# Designing a minibinder for a DUF952 protein

The target is a DUF952 domain-containing protein from Chloroflexota, possibly shown here as just one domain.

Target sequence: MSDLTFHLVAAEYYRDADRSAPYVPAAFTADGFIHCTDGAGNVAEVANRHYRDDHRMYVVLVIDKARVEPRIVYEDPGRIYPHIYGALNRDAIVDLRPLLRAADGSFLPLVGEPTAG

Starting binder, 65 residues: RKYSPEEEYYRQFKEFFQEYMEILEDVNSPKARRFARERKEEVKKIGSLEEAIAFVKKNGFISEV

Backbone model:
Amino acid sequence: MSDLTFHLVAAEYYRDADRSAPYVPAAFTADGFIHCTDGAGNVAEVANRHYRDDHRMYVVLVIDKARVEPRIVYEDPGRIYPHIYGALNRDAIVDLRPLLRAADGSFLPLVGEPTAG
Amino acid sequence: RKYSPEEEYYRQFKEFFQEYMEILEDVNSPKARRFARERKEEVKKIGSLEEAIAFVKKNGFISEV
Repeated sequence: MSDLTFHLVAAEYYRDADRSAPYVPAAFTADGFIHCTDGAGNVAEVANRHYRDDHRMYVVLVIDKARVEPRIVYEDPGRIYPHIYGALNRDAIVDLRPLLRAADGSFLPLVGEPTAG
Repeated sequence: RKYSPEEEYYRQFKEFFQEYMEILEDVNSPKARRFARERKEEVKKIGSLEEAIAFVKKNGFISEV
């Protein structure tokens, strides 16, 4: 039912990217797609599994799947982790949320309503 | 310079939200840009751990305990 999916990215990486071009994550050349997670409640688990030891500050791109121009493919049996096969058109990014950590470095749940609307 | 654990949390949090507001200000959304501009000055004024915690709770960035 959700039209949204969520992409984790280090804040500095996103800040440094060329905003006049479509978004690609650092691993895009190696992976061939953009990793996303459906459900705001699933984001912290993914962050803790993959990025806990990366001490950079993280943000979450909130993506409206209906606005994504490249193909979206679910390759996982639970259909929770869509892959976007192409550089992401930035007008599909409808919000950007902070993902905070506890003192022990673990990521806290993504909470609250979107700031951008 | 060396920071206590409380100061280190506050420092990391303040730096994070300063960076977050800069990124959010560049999002192609007038609401996001206005929110970022308004909160950027508030973040600069944070001077204690208590104020940092109050800021995240007020803006809904963490769950209330």

The site combines a largely nonpolar patch of the target (Met57, Val59, Leu96, Pro98, Leu100) with a helix bearing Ala11 and Arg15, and nearby Arg19. The binder meets it mainly through its first helix.

Every structure and binding effect described here is computed, not measured. Swaps are always in the binder, and each design is compared with the baseline, the best design so far.

## 1. Position 16

With histidine in place of Phe16, in the first helix, the binder is predicted to associate less readily than the baseline. Phenylalanine lies against the target's Met57, Val59, Pro98 and Leu100, while the variant has no reliable docked position. A smaller, polar ring probably suits this greasy surface poorly.

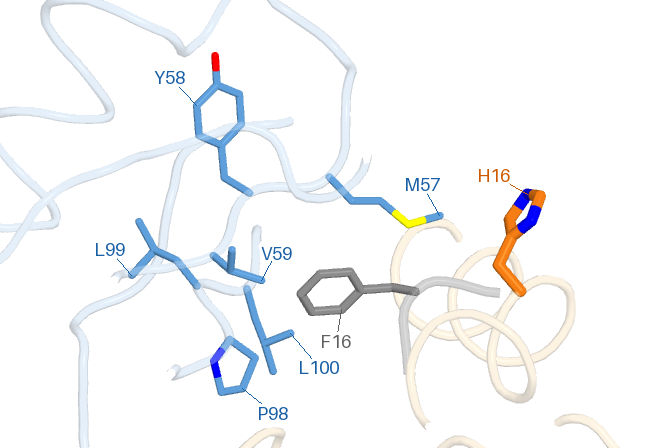
Histidine in place of Phe16, overlaid on the earlier pose, with the old side chain gray, the new orange and target residues, including Met57, Val59, Pro98 and Leu100, blue. Only one of the repeated predictions is pictured each time, with dashes for its possible hydrogen bonds; the text counts only contacts that most of the models share.

## 2. Positions 32 and 35

It would seem that tryptophan in place of Ala32, with leucine in place of Phe35, leaves predicted affinity lower. Neither original residue, both in the second helix, touches the target consistently, and the variant cannot be placed with confidence. The contacts do not explain the loss.

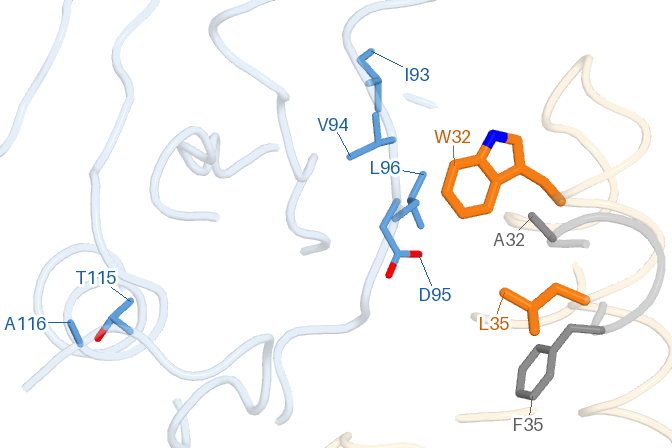
Tryptophan at 32 and leucine at 35, with the target's Ile93 to Leu96, Thr115 and Ala116.

## 3. Position 17

For tryptophan in place of Phe17, in the first helix, computed affinity is similar to the baseline's. Either ring rests on the target's Pro98, so the extra bulk appears tolerated but unused. Phenylalanine stays.

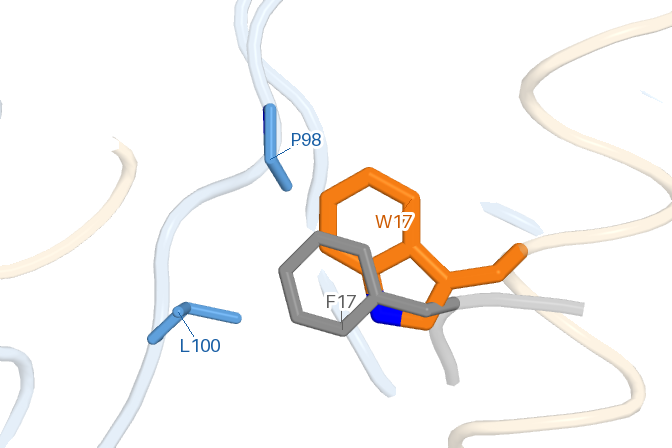
Tryptophan at 17, with the target's Pro98 and Leu100.

## 4. Position 61

Leucine in place of Phe61, in a loop near the binder's end, is neutral for predicted affinity. Both residues touch the target's Pro98, suggesting that this contact needs no aromatic ring. The binder's Phe16 also reaches the target's Ala11, but the swap is not kept.

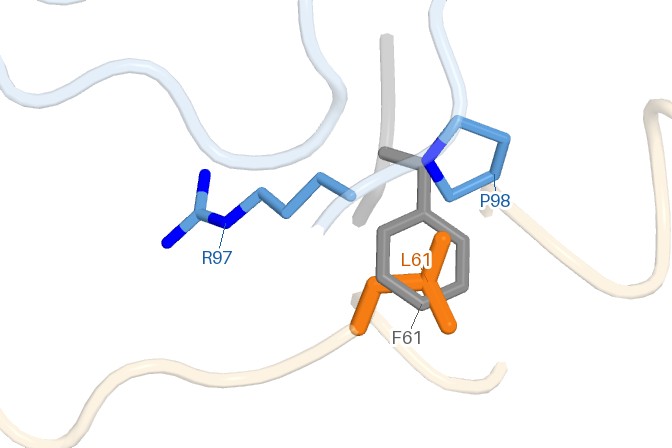
Leucine at 61, with the old binder overlaid on the new pose, beside the target's Arg97 and Pro98.

## 5. Positions 12 and 17

The form with alanine in place of Gln12 and leucine in place of Phe17 is predicted to perform worse than the baseline. Gln12 only grazes the target's Met57, Phe17 covers Pro98, and the variant finds no dependable pose. Trimming either side chain could be responsible.

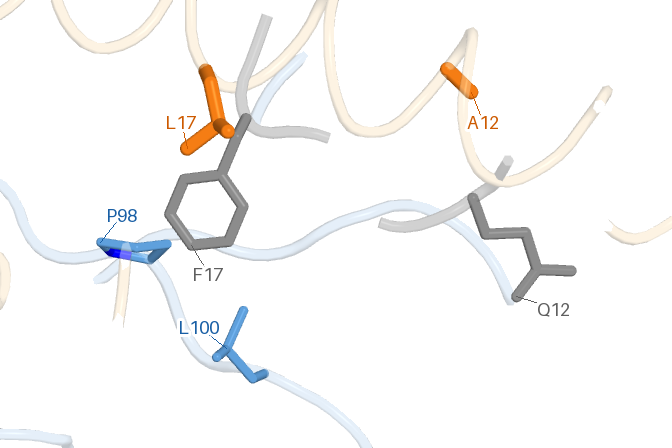
Alanine at 12 and leucine at 17, with the target's Pro98 and Leu100.

## 6. Positions 19 and 29

With leucine in place of Glu19 and asparagine in place of Ser29, the binder is expected to associate far more readily. In the first helix, leucine gives up glutamate's hydrogen bond to the backbone of the target's Glu12, but packs against that residue as well as Ala11 and Arg15. In the following loop, serine barely reaches the target's Ala116, whereas asparagine hydrogen-bonds to the Val94 backbone. The binder's Glu22 also meets the target's Arg15.

Nonpolar packing and the new hydrogen bond may both help. The pair enters the baseline.

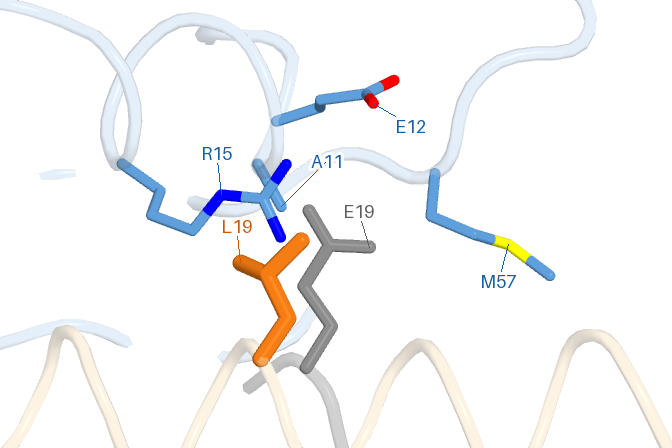
Leucine at 19, with the target's Ala11, Glu12, Arg15 and Met57.

## 7. Positions 19 and 28

Tyrosines in place of Leu19 and Asn28 appear to leave predicted affinity far lower. Tyr19 trades packing on the target's Glu12 for Met57 and hydrogen-bonds to the Ala11 backbone. In the loop, Tyr28 reaches the target's Arg67 but lacks asparagine's hydrogen bond to the Asp91 backbone. The binder's Glu22 also leaves the target's Arg15. Crowding or the missing bond could be responsible.

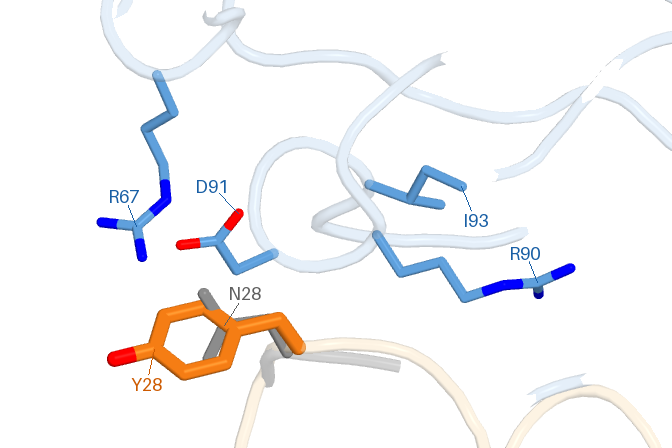
Tyrosine at 28, with the target's Arg67, Arg90, Asp91 and Ile93.

## 8. Position 19

For isoleucine in place of Leu19, computed affinity is higher, and the swap joins the baseline. Isoleucine keeps the packing on the target's Ala11 and Arg15 but loses Glu12, which now lies near the binder's like-charged Glu15. These contacts do not explain the gain; perhaps the different branching fits better.

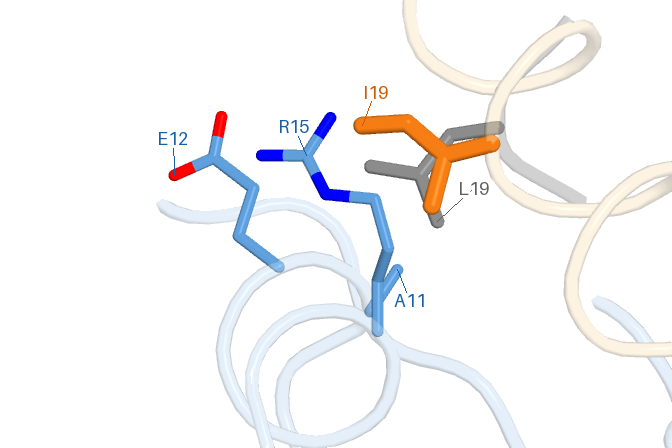
Isoleucine at 19, with the target's Ala11, Glu12 and Arg15.

## 9. Positions 23 and 35

Proline in place of Ile23, with tyrosine in place of Phe35, sharply reduces predicted affinity. Ile23 sits against the target's Tyr14, Arg15, Val59 and Leu96, and proline loses Val59. Phe35, in this baseline, touches the target's Pro114 and Thr115; tyrosine keeps only Thr115. The pose shifts, bringing the binder's tail to the target's Arg101. Proline, lacking a backbone NH, may distort the first helix, though neither swap is tested alone.

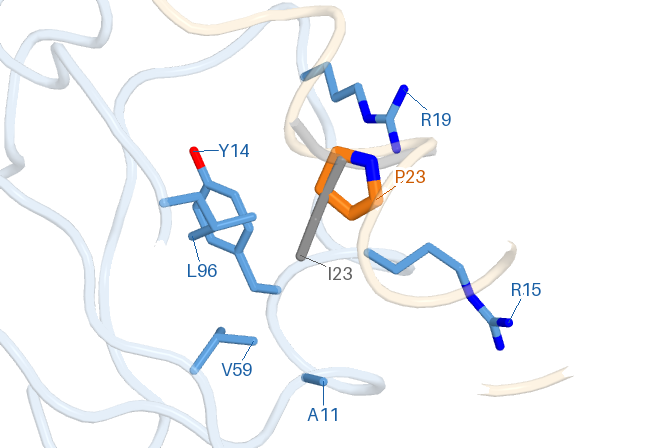
Proline at 23, with target residues including Tyr14, Arg15, Val59 and Leu96.

## 10. Position 58

The form with glutamate in place of Lys58 is predicted to perform on a par with the baseline. Neither residue makes lasting target contact from the third helix, which probably explains why reversing the charge matters so little. Lysine stays.

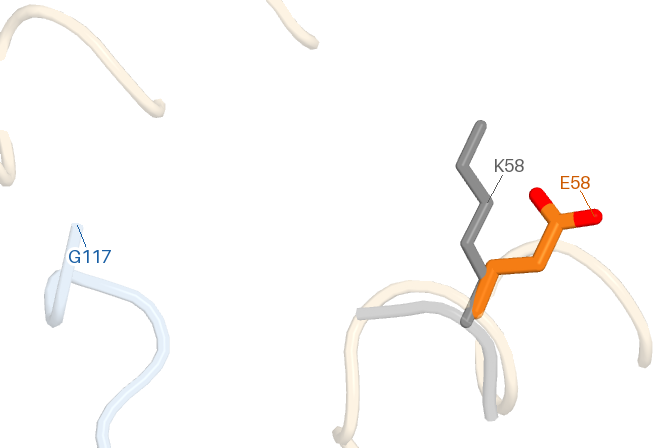
Glutamate at 58, with the target's Gly117.

## 11. Positions 16 and 20

With histidine in place of Phe16 and phenylalanine in place of Tyr20, the binder is modelled as associating less readily. His16 keeps the target's Met57 and hydrogen-bonds to the Tyr58 backbone, but loses packing on Ala11, Tyr58, Val59, Pro98 and Leu100. Phe20 still covers the target's Leu96, Arg97 and Pro98, without tyrosine's hydrogen bond to the Leu96 backbone. Histidine alone is unfavorable in design 1, so the hydroxyl's own worth remains uncertain.

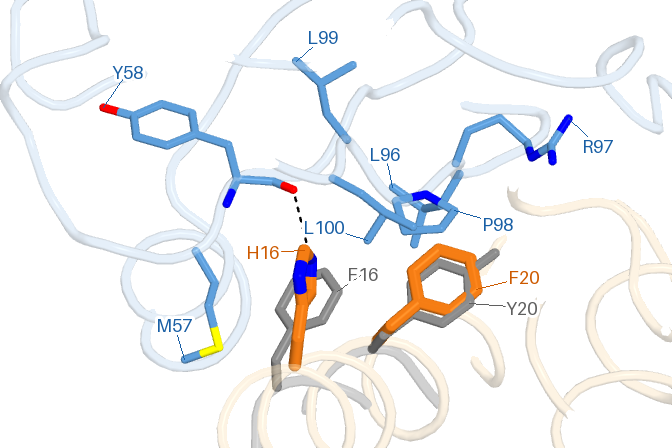
Histidine at 16 and phenylalanine at 20, with the target's Met57, Tyr58 and Leu96 to Leu100.

## 12. Position 35

It would seem that isoleucine in place of Phe35 leaves predicted affinity lower. It retains the target's Thr115 but loses Pro114. Phenylalanine's reach may matter, or its ring may support the binder's own fold.

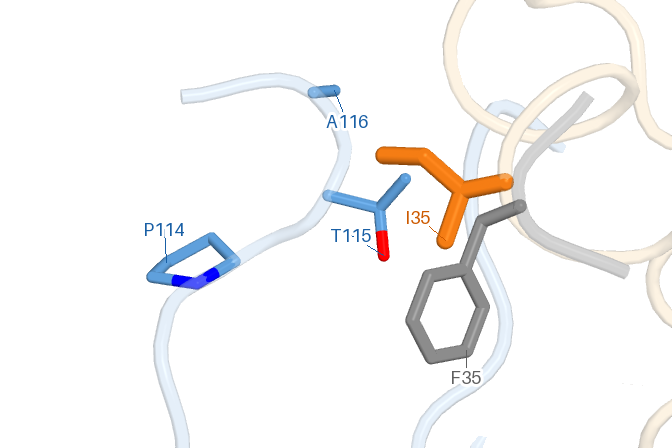
Isoleucine at 35, with the target's Pro114, Thr115 and Ala116.

## 13. Positions 9 and 56

For arginine in place of Tyr9 and serine in place of Val56, computed affinity is higher, and both enter the baseline. Early in the first helix, tyrosine only brushes the target's Arg101, while arginine hydrogen-bonds to its backbone and packs on Ala103. Position 56, in the third helix, scarcely touches the target's Leu100 either way.

The binder's Gln12 gains the target's His55 backbone and Met57, and Glu15 moves away from the target's Glu12, although Phe16 loses Tyr58 and Phe17 loses Pro98. The new hydrogen bonds plausibly help, but the swaps cannot be separated.

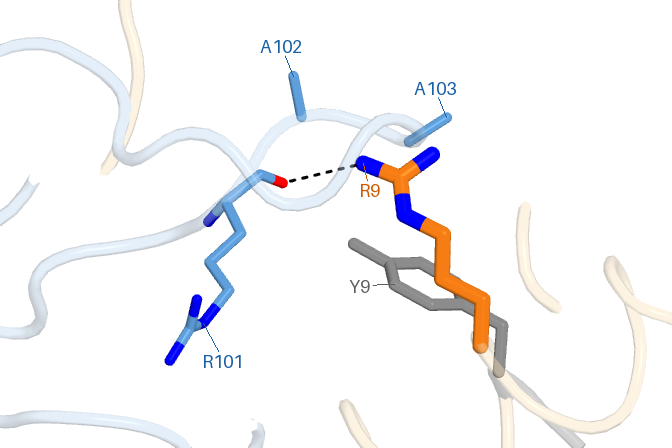
Arginine at 9, with the target's Arg101, Ala102 and Ala103.

## 14. Position 23

Aspartate in place of Ile23 reduces predicted affinity. It forms a salt bridge with the target's Arg19 and keeps Tyr14, but loses Arg15, Val59 and Leu96, and packing by the binder's Arg9, Phe13 and Glu22 also recedes. A charge pair seems poor compensation for hydrophobic burial here.

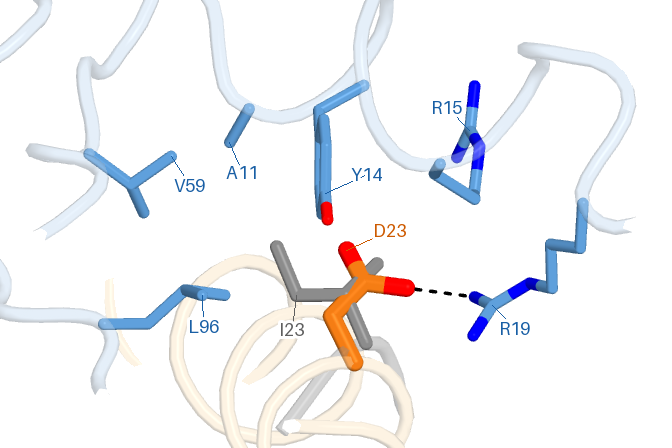
Aspartate at 23, with target residues including Tyr14, Arg19, Val59 and Leu96.

## 15. Position 26

The form with glutamate in place of Asp26, at the first helix's end, is predicted to match the baseline. Both acids form a salt bridge with the target's Arg19, and glutamate adds some packing against it. Length appears unimportant, and aspartate stays.

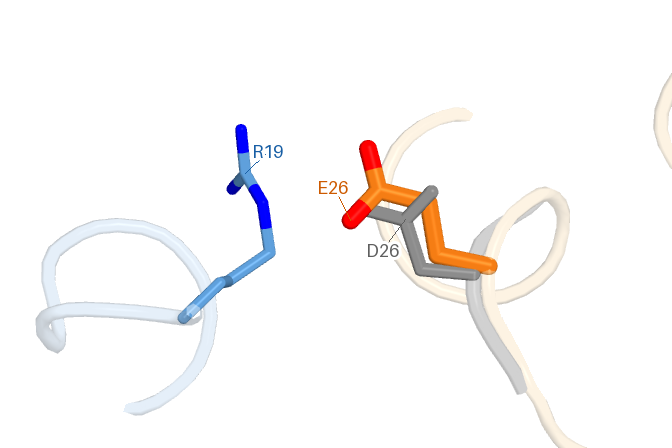
Glutamate at 26, with the target's Arg19.

## 16. Position 62

With methionine in place of Ile62, in the last loop, the binder is expected to associate more readily, and the swap is kept. Isoleucine touches the target's Leu100; the longer, flexible methionine also reaches Leu108, probably burying more nonpolar surface. The binder's Arg9 and Phe61 additionally meet the target's Ala102 and Arg97, respectively.

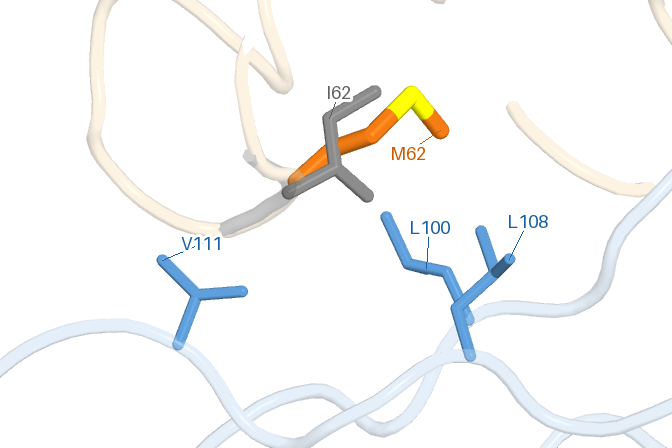
Methionine at 62, with the target's Leu100, Leu108 and Val111.

## What the predictions favor

Design 16 is the best overall, predicted to bind far better than the start, with a confidently modelled interface. It carries Arg9, Ile19, Asn29, Ser56 and Met62.

Final binder: RKYSPEEERYRQFKEFFQIYMEILEDVNNPKARRFARERKEEVKKIGSLEEAIAFSKKNGFMSEV

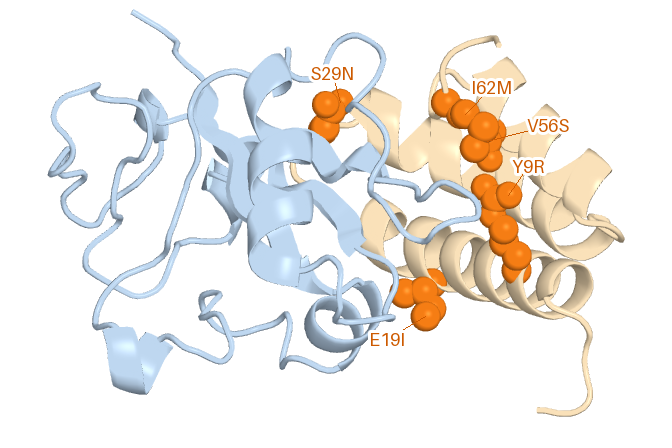
The final complex, target pale blue and binder pale orange, with side chains that differ from the start as orange spheres.

The predictions favor a hydrophobic face on the binder's first helix: phenylalanine at 16 over the target's Met57, Val59, Pro98 and Leu100, isoleucine at 19 against Ala11 and Arg15, and isoleucine at 23 by Tyr14 and Leu96. Methionine at 62 extends the packing to the target's Leu108, and phenylalanine is preferred to isoleucine at 35.

Around this core, the best design hydrogen-bonds to the target's backbone through Arg9, Gln12, Tyr20, Asn28 and Asn29, though none is tested alone. Either acid at 26 pairs with the target's Arg19, and the swaps tried singly at 17, 58 and 61 make little difference.

The predictions disfavor histidine at 16 and aspartate at 23, even where they gain a polar contact. Proline at 23 and tyrosine at 19 or 28 are also suspect, though on the evidence of paired swaps only.